A cysteine sits midway along the strand that runs through this site on a thioesterase from Chloroflexota, with helices and loops lying alongside. The binder was a 64-residue miniprotein. Every structure described here, and every gain, loss or lack of change in binding, was a computational estimate rather than a measurement.

Target sequence: MASAIPTGLTHEMMATVTEDMSPPHLKGAAVLSTPAMISLMEQCALQAMLPYLDPGETTVGTEVCVTHDAALRVGQQVTIRARFQGVEGRRYVWEVEALGPDGRRIGGGTHKRAVVSLARLGGQGG

Starting binder: ERRYRVEARADFDNNLVSADIYDEDDNLIYSLRVKIPFLRDFDVVTIYFYSPFGDEFDFTFYRR

In silico complex, binder last:
Amino acid sequence: MASAIPTGLTHEMMATVTEDMSPPHLKGAAVLSTPAMISLMEQCALQAMLPYLDPGETTVGTEVCVTHDAALRVGQQVTIRARFQGVEGRRYVWEVEALGPDGRRIGGGTHKRAVVSLARLGGQGG
Amino acid sequence: ERRYRVEARADFDNNLVSADIYDEDDNLIYSLRVKIPFLRDFDVVTIYFYSPFGDEFDFTFYRR
């Protein structure tokens, strides 16, 4: 870490739900899947952390504890928010949310990430 | 290719899906807890998730 992350730091990212974000086995449903929602949350927290990392560092997710509260259909916009809450041992703790149009809560909870060296990840960087 | 031990379960009556991923040395490397409204209304769920290193897992659970 090149510098400490300010507690309460907030980052947002926006995405449009695409067909590849929907469950392949769910009959008749073209909706944001739980794994895709979680992936977006993890991406948002990673993006928030990047300016604070040393060169050659990245982060990996170590915990996701969330609720998936509502459906969001393919073609709808999702806003992902990550707010830094502090450090717990070696883990950086983020409050994460997914919001639909008009700010409706799609899901949210807690996500924890650990800083790792890209050189030690092997051939699959984070 | 990484080798993992994955412990996953679905609790339909409590709307909860959980998974823990352990590495080859039995270290817990990832923990997932997701509450999904309406899970109690289904008799089957398929869960997809990824390890911290990008490997995909899927499980199908049936209500007991």
């Amino acid at each position: 870490m090149a510098s400490a992350i300010p507690t309460g730091l907030t980052h947002e990212m926006m995405a449009t739900v695409t067909e590849d974000m929907s469950p392949p086995h769910l009959k008749g449903a073209a909706v944001l899947s739980t794994p895709a929602m979680i992936s977006l949350m993890e991406q948002c927290a990673l993006q928030a952390m990047l300016p604070y990392l040393d060169p050659g560092e990245t982060t990996v997710g170590t915990e996701v504890c969330v609720t998936h509260d509502a459906a969001l259909r393919v073609g709808q916009q999702v806003t992902i928010r990550a707010r830094f809450q502090g450090v717990e041992g070696r883990r950086y703790v983020w409050e994460v949310e997914a919001l639909g149009p008009d700010g409706r809560r799609i899901g949210g909870g807690t996500h924890k990430r650990a800083v790792v060296s890209l050189a030690r990840l092997g051939g699959q960087g984070g | 290719e990484r080798r993992y031990r994955v412990e996953a379960r679905a609790d339909f009556d409590n709307n909860l899906v959980s998974a823990d991923i352990y590495d080859e040395d039995d270290n817990l490397i990832y923990s997932l807890r997701v509450k999904i409204p309406f899970l109690r209304d289904f008799d089957v769920v398929t869960i997809y998730f990824y390890s911290p290193f990008g490997d995909e897992f899927d499980f199908t659970f049936y209500r007991r």

In the starting model, the binder's third strand lay along the target's strand, with binder S31, R33 and K35 making backbone hydrogen bonds to target T62, V64, V66 and H68. The binder's fourth strand and the loop after it reached target P24, P35, V60 and L121. Each mutant was built from, and compared with, the best design so far, called the parent.

The first mutant combined I29V and V34P, both in the third strand. I29 had grazed target G61 and T62, while V34 had rested against target T34 and V66. Where these mutations were made, predicted affinity fell sharply, and no reliable complex emerged. Proline lacks an amide hydrogen and distorts strands, making it the likelier cause, although it was not tested alone.

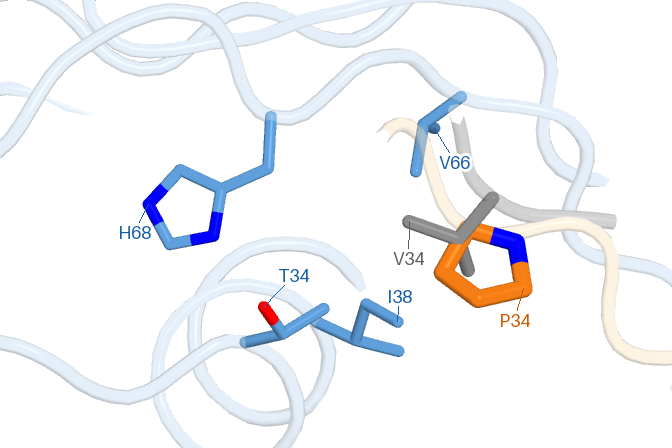
V34P, with the mutant laid onto the earlier pose near target T34, I38, V66 and H68; old side chains are gray, new ones orange and target residues blue. Throughout, dashed lines are the polar contacts of just the one model drawn; some don't hold up in repeat predictions, and the text doesn't count them.

Next came Y30W with F53L. Y30 had hydrogen-bonded to target E42 and lain against G61, T62 and V64, and the loop residue F53 had touched target L121. The binder bearing both was predicted to engage the target less tightly than the parent. Its placement was uncertain. Tryptophan may have fitted poorly where tyrosine sat, or leucine may have offered too little surface.

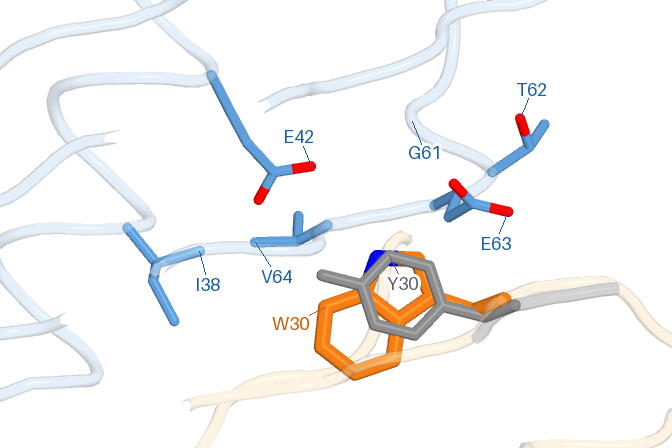
Y30W beside target I38, E42, G61, T62, E63 and V64.

S31R was paired with I47F. S31 had bonded through its backbone to target T62 and V64, whereas I47, in the fourth strand, had made no lasting contact. Predicted binding after these mutations was improved, and this mutant became the parent. The binder shifted on the target. R31 kept the backbone bonds and lay against target E63, a plausible charge partner, while F47 settled onto target T34, P35 and I38. Binder I36 picked up target T34 and binder F38 picked up H68, as binder P37 and Y48 lost contacts. Either mutation could have contributed to the gain.

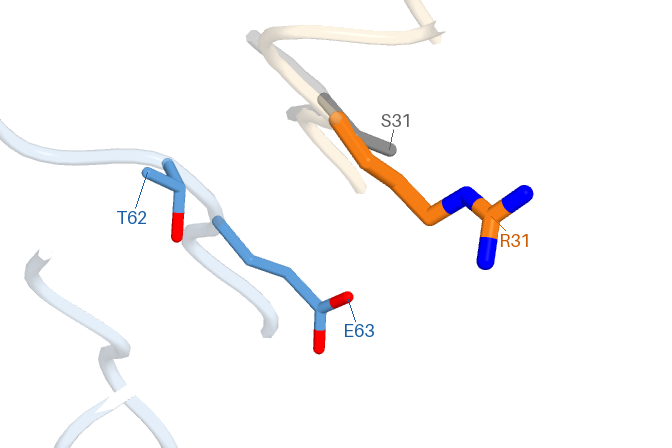
S31R beside target T62 and E63.

G54T altered a fifth-strand glycine that had only brushed target L121. The model suggested that it left affinity lower. T54 found no steady partner, though small contacts appeared elsewhere. The contacts did not explain the loss; a branched side chain may have disturbed the backbone just after the loop.

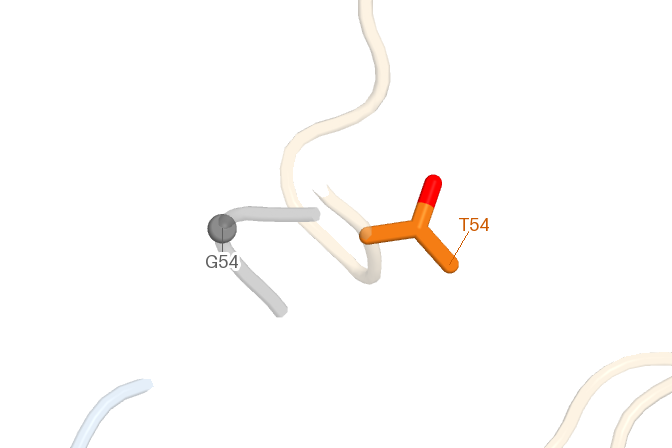
G54T, with the old binder laid onto the new pose and no target residue near enough to draw.

L32F and K35R both lay in the pairing strand. L32 had touched target V64, and K35 had leaned on target T67 while bonding through its backbone to V66 and H68. Carrying these mutations, the binder was impaired in predicted binding relative to the parent. Both new residues kept the old contacts, and binder Y30 and P37 even added some, so the contacts offered no clear reason.

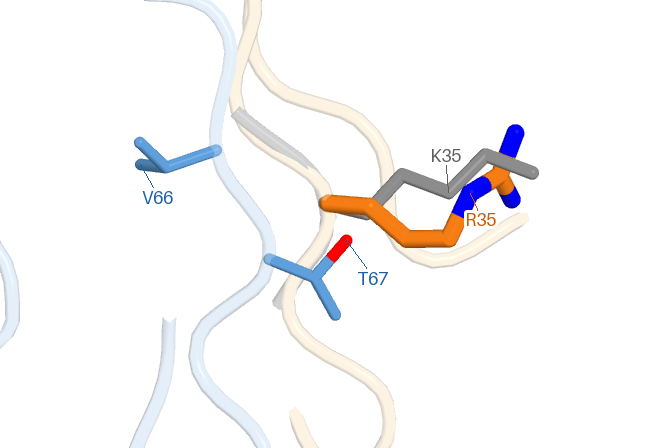
K35R beside target V66 and T67.

Y30E was then combined with R31K. In this parent, Y30 had covered target G61 and T62, and R31 had met target E63 while pairing with T62 and V64. Binding-wise, the mutant was predicted to be severely impaired, and it could not be placed with confidence. Lysine preserved the positive charge, so suspicion fell more on the glutamate, which removed a ring and brought an acid near target E42.

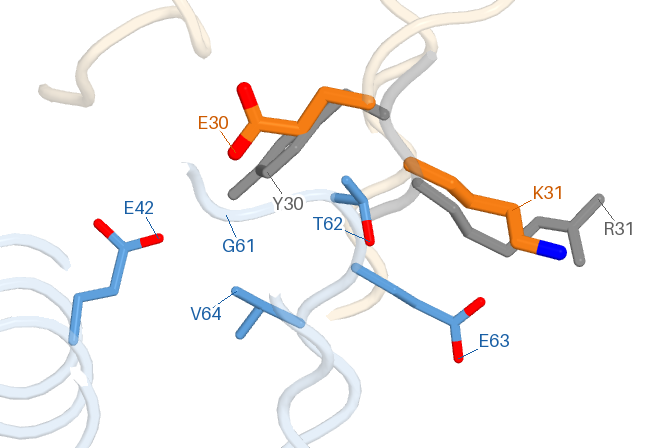
Y30E and R31K beside target E42, G61, T62, E63 and V64.

The next mutant carried R33M and S51F. R33 had lain over target C65, with backbone bonds to V64 and V66, and S51, in the fourth strand, had skimmed target V60 and L121. Where these mutations were made, computed affinity slipped. M33 kept the arginine's contacts, but F51 found no stable partner. The binder moved, reaching target D69 and P35 through P37 and Y50 while its F38 left target H68. The added bulk at position 51 may have forced that move, though the lost charge could also have mattered.

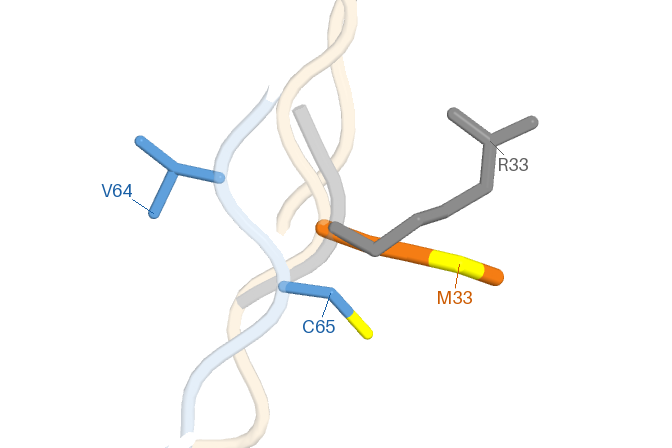
R33M beside target V64 and C65.

K35R was also tried alone, replacing the lysine that touched target T67 and paired with V66 and H68. The binder bearing it was expected to engage the target about as tightly as the parent, which was retained. Arginine reproduced all of those contacts, so either long, basic residue seemed to suit the position. This pointed to L32F as the likelier cause of the earlier loss, perhaps because a ring fitted less well against target V64.

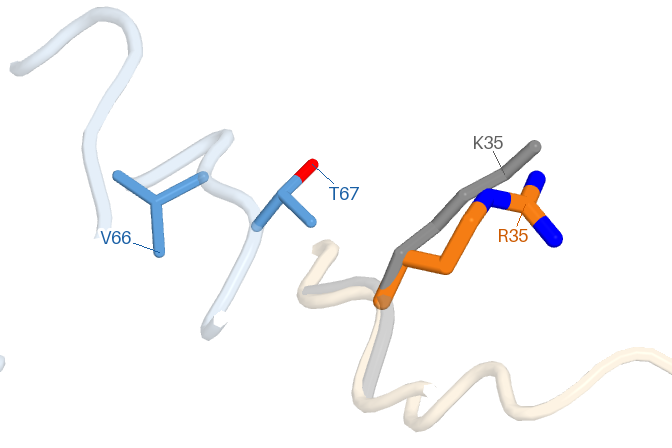
K35R on its own, beside target V66 and T67.

F47V replaced the ring that sat on target T34, P35 and I38. Predicted binding after this mutation was greatly reduced. V47 made no steady contact, and binder F38 lost target H68, although binder Y48 moved onto target P35. Valine was apparently too short to reach this largely nonpolar helix surface.

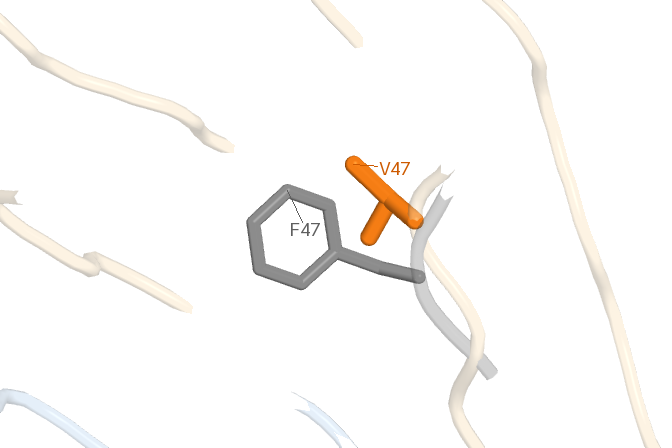
F47V, with the old binder laid onto the new pose and no target residue near enough to draw.

F47L put a longer aliphatic residue in place of the same ring over target T34, P35 and I38. It appeared from the model to leave affinity lower, though less drastically than valine. L47 also failed to hold the helix. Binder I36 and F38 lost their contacts, while P37 and Y48 gained some. Since the original isoleucine had not reached the patch either, hydrophobicity alone seemed insufficient, and the length and flat face of phenylalanine probably mattered.

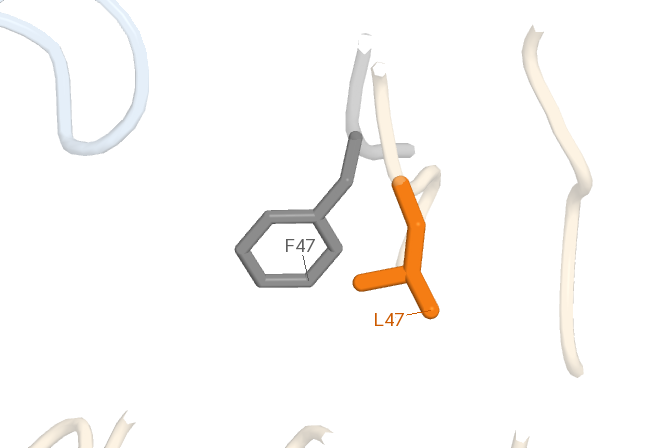
F47L, with the old binder laid onto the new pose and no target residue near enough to draw.

R33L came with F53Q. R33 had covered target C65 from the pairing strand, and F53 had lightly touched target R120 and L121. Carrying both, the binder was computed to bind more weakly than the parent. L33 preserved the backbone bonds and the cysteine contact, and Q53 still brushed L121. So small a change in contacts explained little; losing either the charge or the aromatic surface might have been responsible.

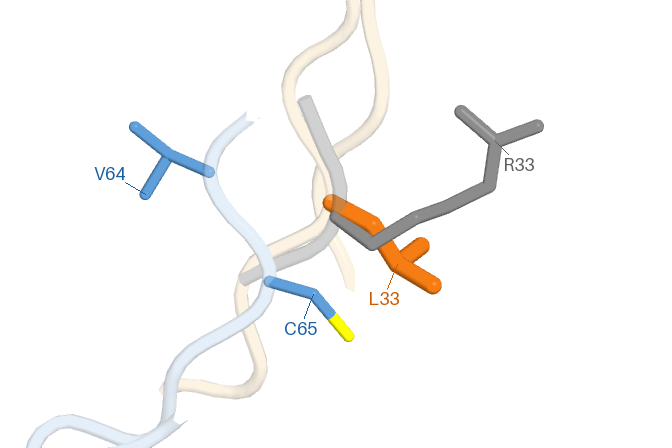
R33L beside target V64 and C65.

F38L was joined by S51W. The loop residue F38 had rested on target H68, and S51 had lain just within reach of target V60 and L121. Binding-wise, this mutant was impaired in the prediction. Neither new side chain held a contact, although binder P37 and Y48 made additional ones. Leucine may have been a poor substitute for a ring against histidine, and for a second time a large aromatic at position 51 found nothing to rest on.

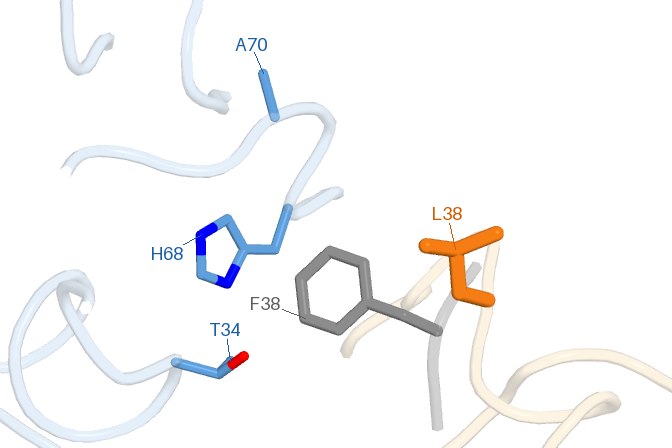
F38L with target T34, H68 and A70.

R33D was combined with F47V, changing both the arginine over target C65 and the ring on target T34, P35 and I38. Predicted binding after the pair was heavily reduced, and no dependable pose remained. F47V alone had been very costly but had still given a defined complex. Aspartate, a poor strand former, may therefore have further unsettled the pairing with target V64 and V66.

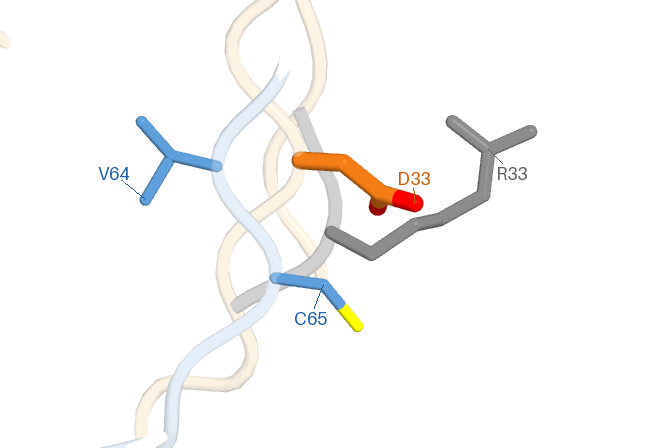
R33D beside target V64 and C65.

Y30V and L32Q altered neighbours on one face of the pairing strand, where Y30 had touched target G61 and T62 and L32 had touched V64. The binder bearing them was predicted to engage the target far less tightly than the parent. The model could not settle on a placement. Shrinking one side chain and making the other polar probably stripped nonpolar cover from this end of the target's strand.

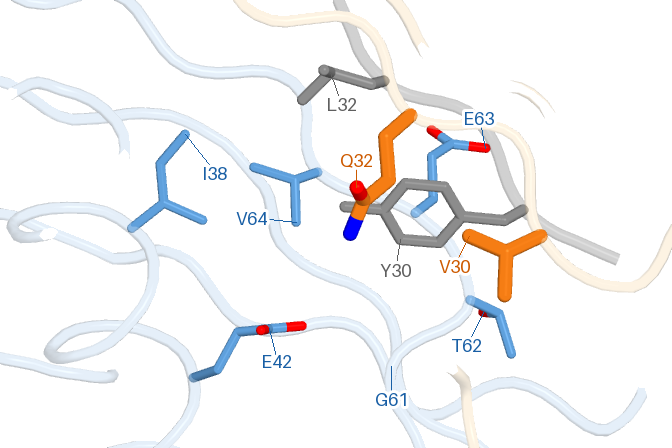
Y30V and L32Q with target I38, E42, G61, T62, E63 and V64.

V34M was tried with Y50H. V34 had sat against target V66, and Y50, in the fourth strand, had made only glancing contact with target V60. Computed binding after these mutations was much reduced, again without a trustworthy pose. Methionine may have crowded a space suited to a compact, strand-favoring valine, but histidine could also have disturbed the binder's own sheet.

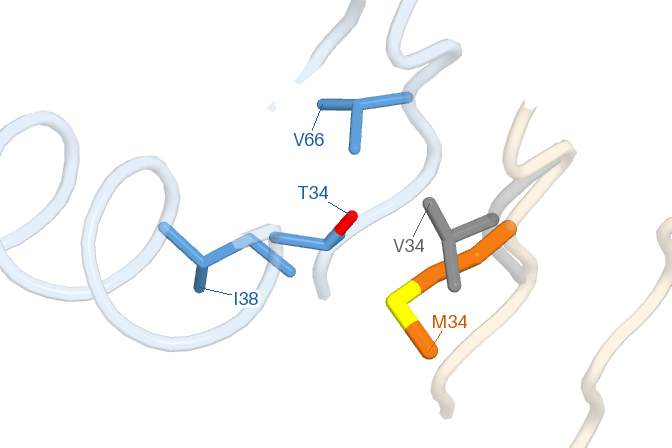
V34M with target T34, I38 and V66.

I36Y changed the end of the third strand, where isoleucine had touched target T34. It seemed to leave predicted affinity lower. Y36 kept T34 and reached target H68, but binder F38 lost its hold on that histidine. The tyrosine apparently displaced an existing contact with a less favorable one.

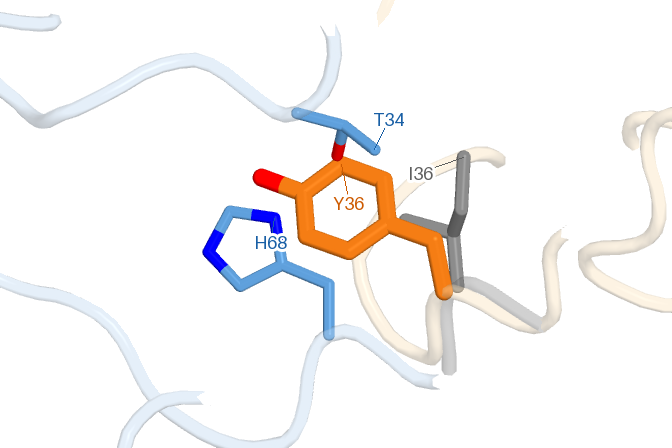
I36Y beside target T34 and H68.

F38H and G54W replaced the ring on target H68 and the glycine near target L121. Carrying these, the binder was impaired in modelled binding relative to the parent. Neither new residue made a steady contact, despite gains by binder P37, Y48 and F53. Both positions had now appeared in two weaker mutants, consistent with a preference for phenylalanine at 38 and glycine at 54, though only the glycine had been changed in isolation.

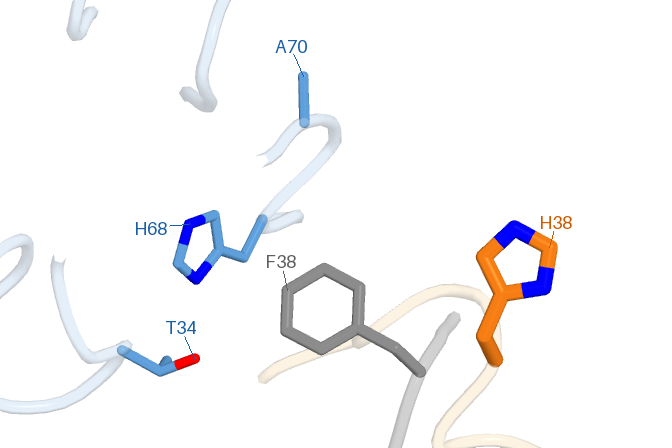
F38H with target T34, H68 and A70.

P37A changed the loop proline just beyond the pairing strand, which had only grazed target H68. Binding-wise, the mutant was predicted to be improved, and it became the parent. A37 formed a backbone hydrogen bond with target H68 and lay against D69. Binder I36, F38 and Y48 also gained contacts with target H68, A70 and P35, respectively. Alanine has the amide hydrogen that proline lacks, which probably let the strand pairing extend by one more bond.

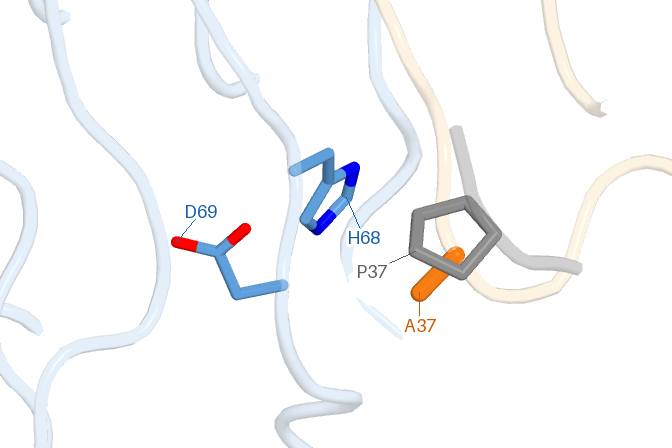
P37A beside target H68 and D69.

F42L was paired with T46N. The loop residue F42 had rested on target L26, and T46, in the fourth strand, had brushed target H25 and P35. Where these mutations were made, predicted affinity climbed steeply, and the mutant became the parent. N46 nestled against target P24 and H25 and hydrogen-bonded to H25 through its backbone, while L42 only skimmed H25 and L26. Binder L32, R33 and I36 gave up side-chain contacts with target V64, C65 and H68. A closer fit to the target's loop seemed the likely benefit, but it could have come from the asparagine, from room freed by the smaller leucine, or from both.

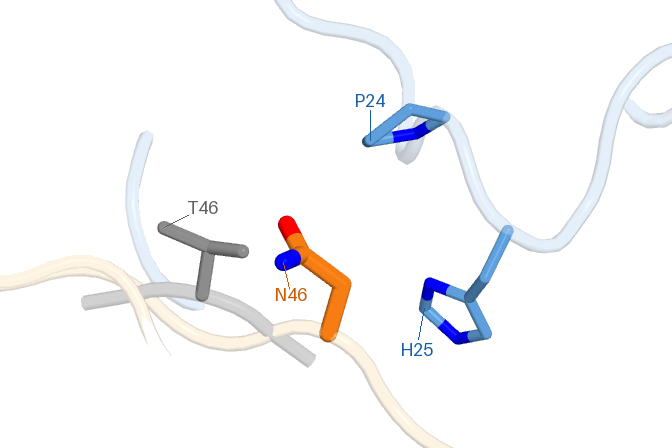
T46N beside target P24 and H25.

That mutant was the best design overall. It carried S31R, P37A, F42L, T46N and I47F, had a confidently modelled interface, and was predicted to bind far better than the starting binder.

Final binder: ERRYRVEARADFDNNLVSADIYDEDDNLIYRLRVKIAFLRDLDVVNFYFYSPFGDEFDFTFYRR

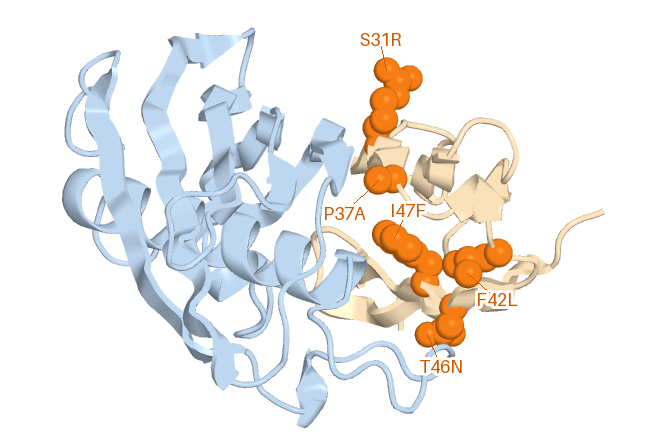
The final complex, with the target pale blue, the binder pale orange and the side chains that differ from the start shown as orange spheres.

On this target, the predictions favored a binder strand paired with target T62, V64, V66 and H68 through the backbones of binder positions 31, 33, 35 and 37, with alanine preferred to proline at 37. Along that strand, they favored tyrosine at 30 over target G61 and T62, leucine at 32, valine at 34 against target T34, I38 and V66, and isoleucine at 36. Arginine at 31 suited target E63, and either lysine or arginine served at 35. Beside the strand, the clearest side-chain preference was phenylalanine at 47 on target T34 and P35. Leucine at 42 and asparagine at 46 were favored as a pair at the target's P24–L26 loop, while binder Y48, P52 and F53 covered target P35, V60 and L121.

The predictions argued against smaller aliphatic residues at 47, tyrosine at 36 and replacing the glycine at 54. Less certainly, since the evidence came from double mutants, they also disfavored proline or acidic residues within the pairing strand, replacing Y30, R33 or F38, and large aromatics at 32 or 51. Extra contacts often appeared in mutants predicted to be weaker, so they were a poor guide on their own.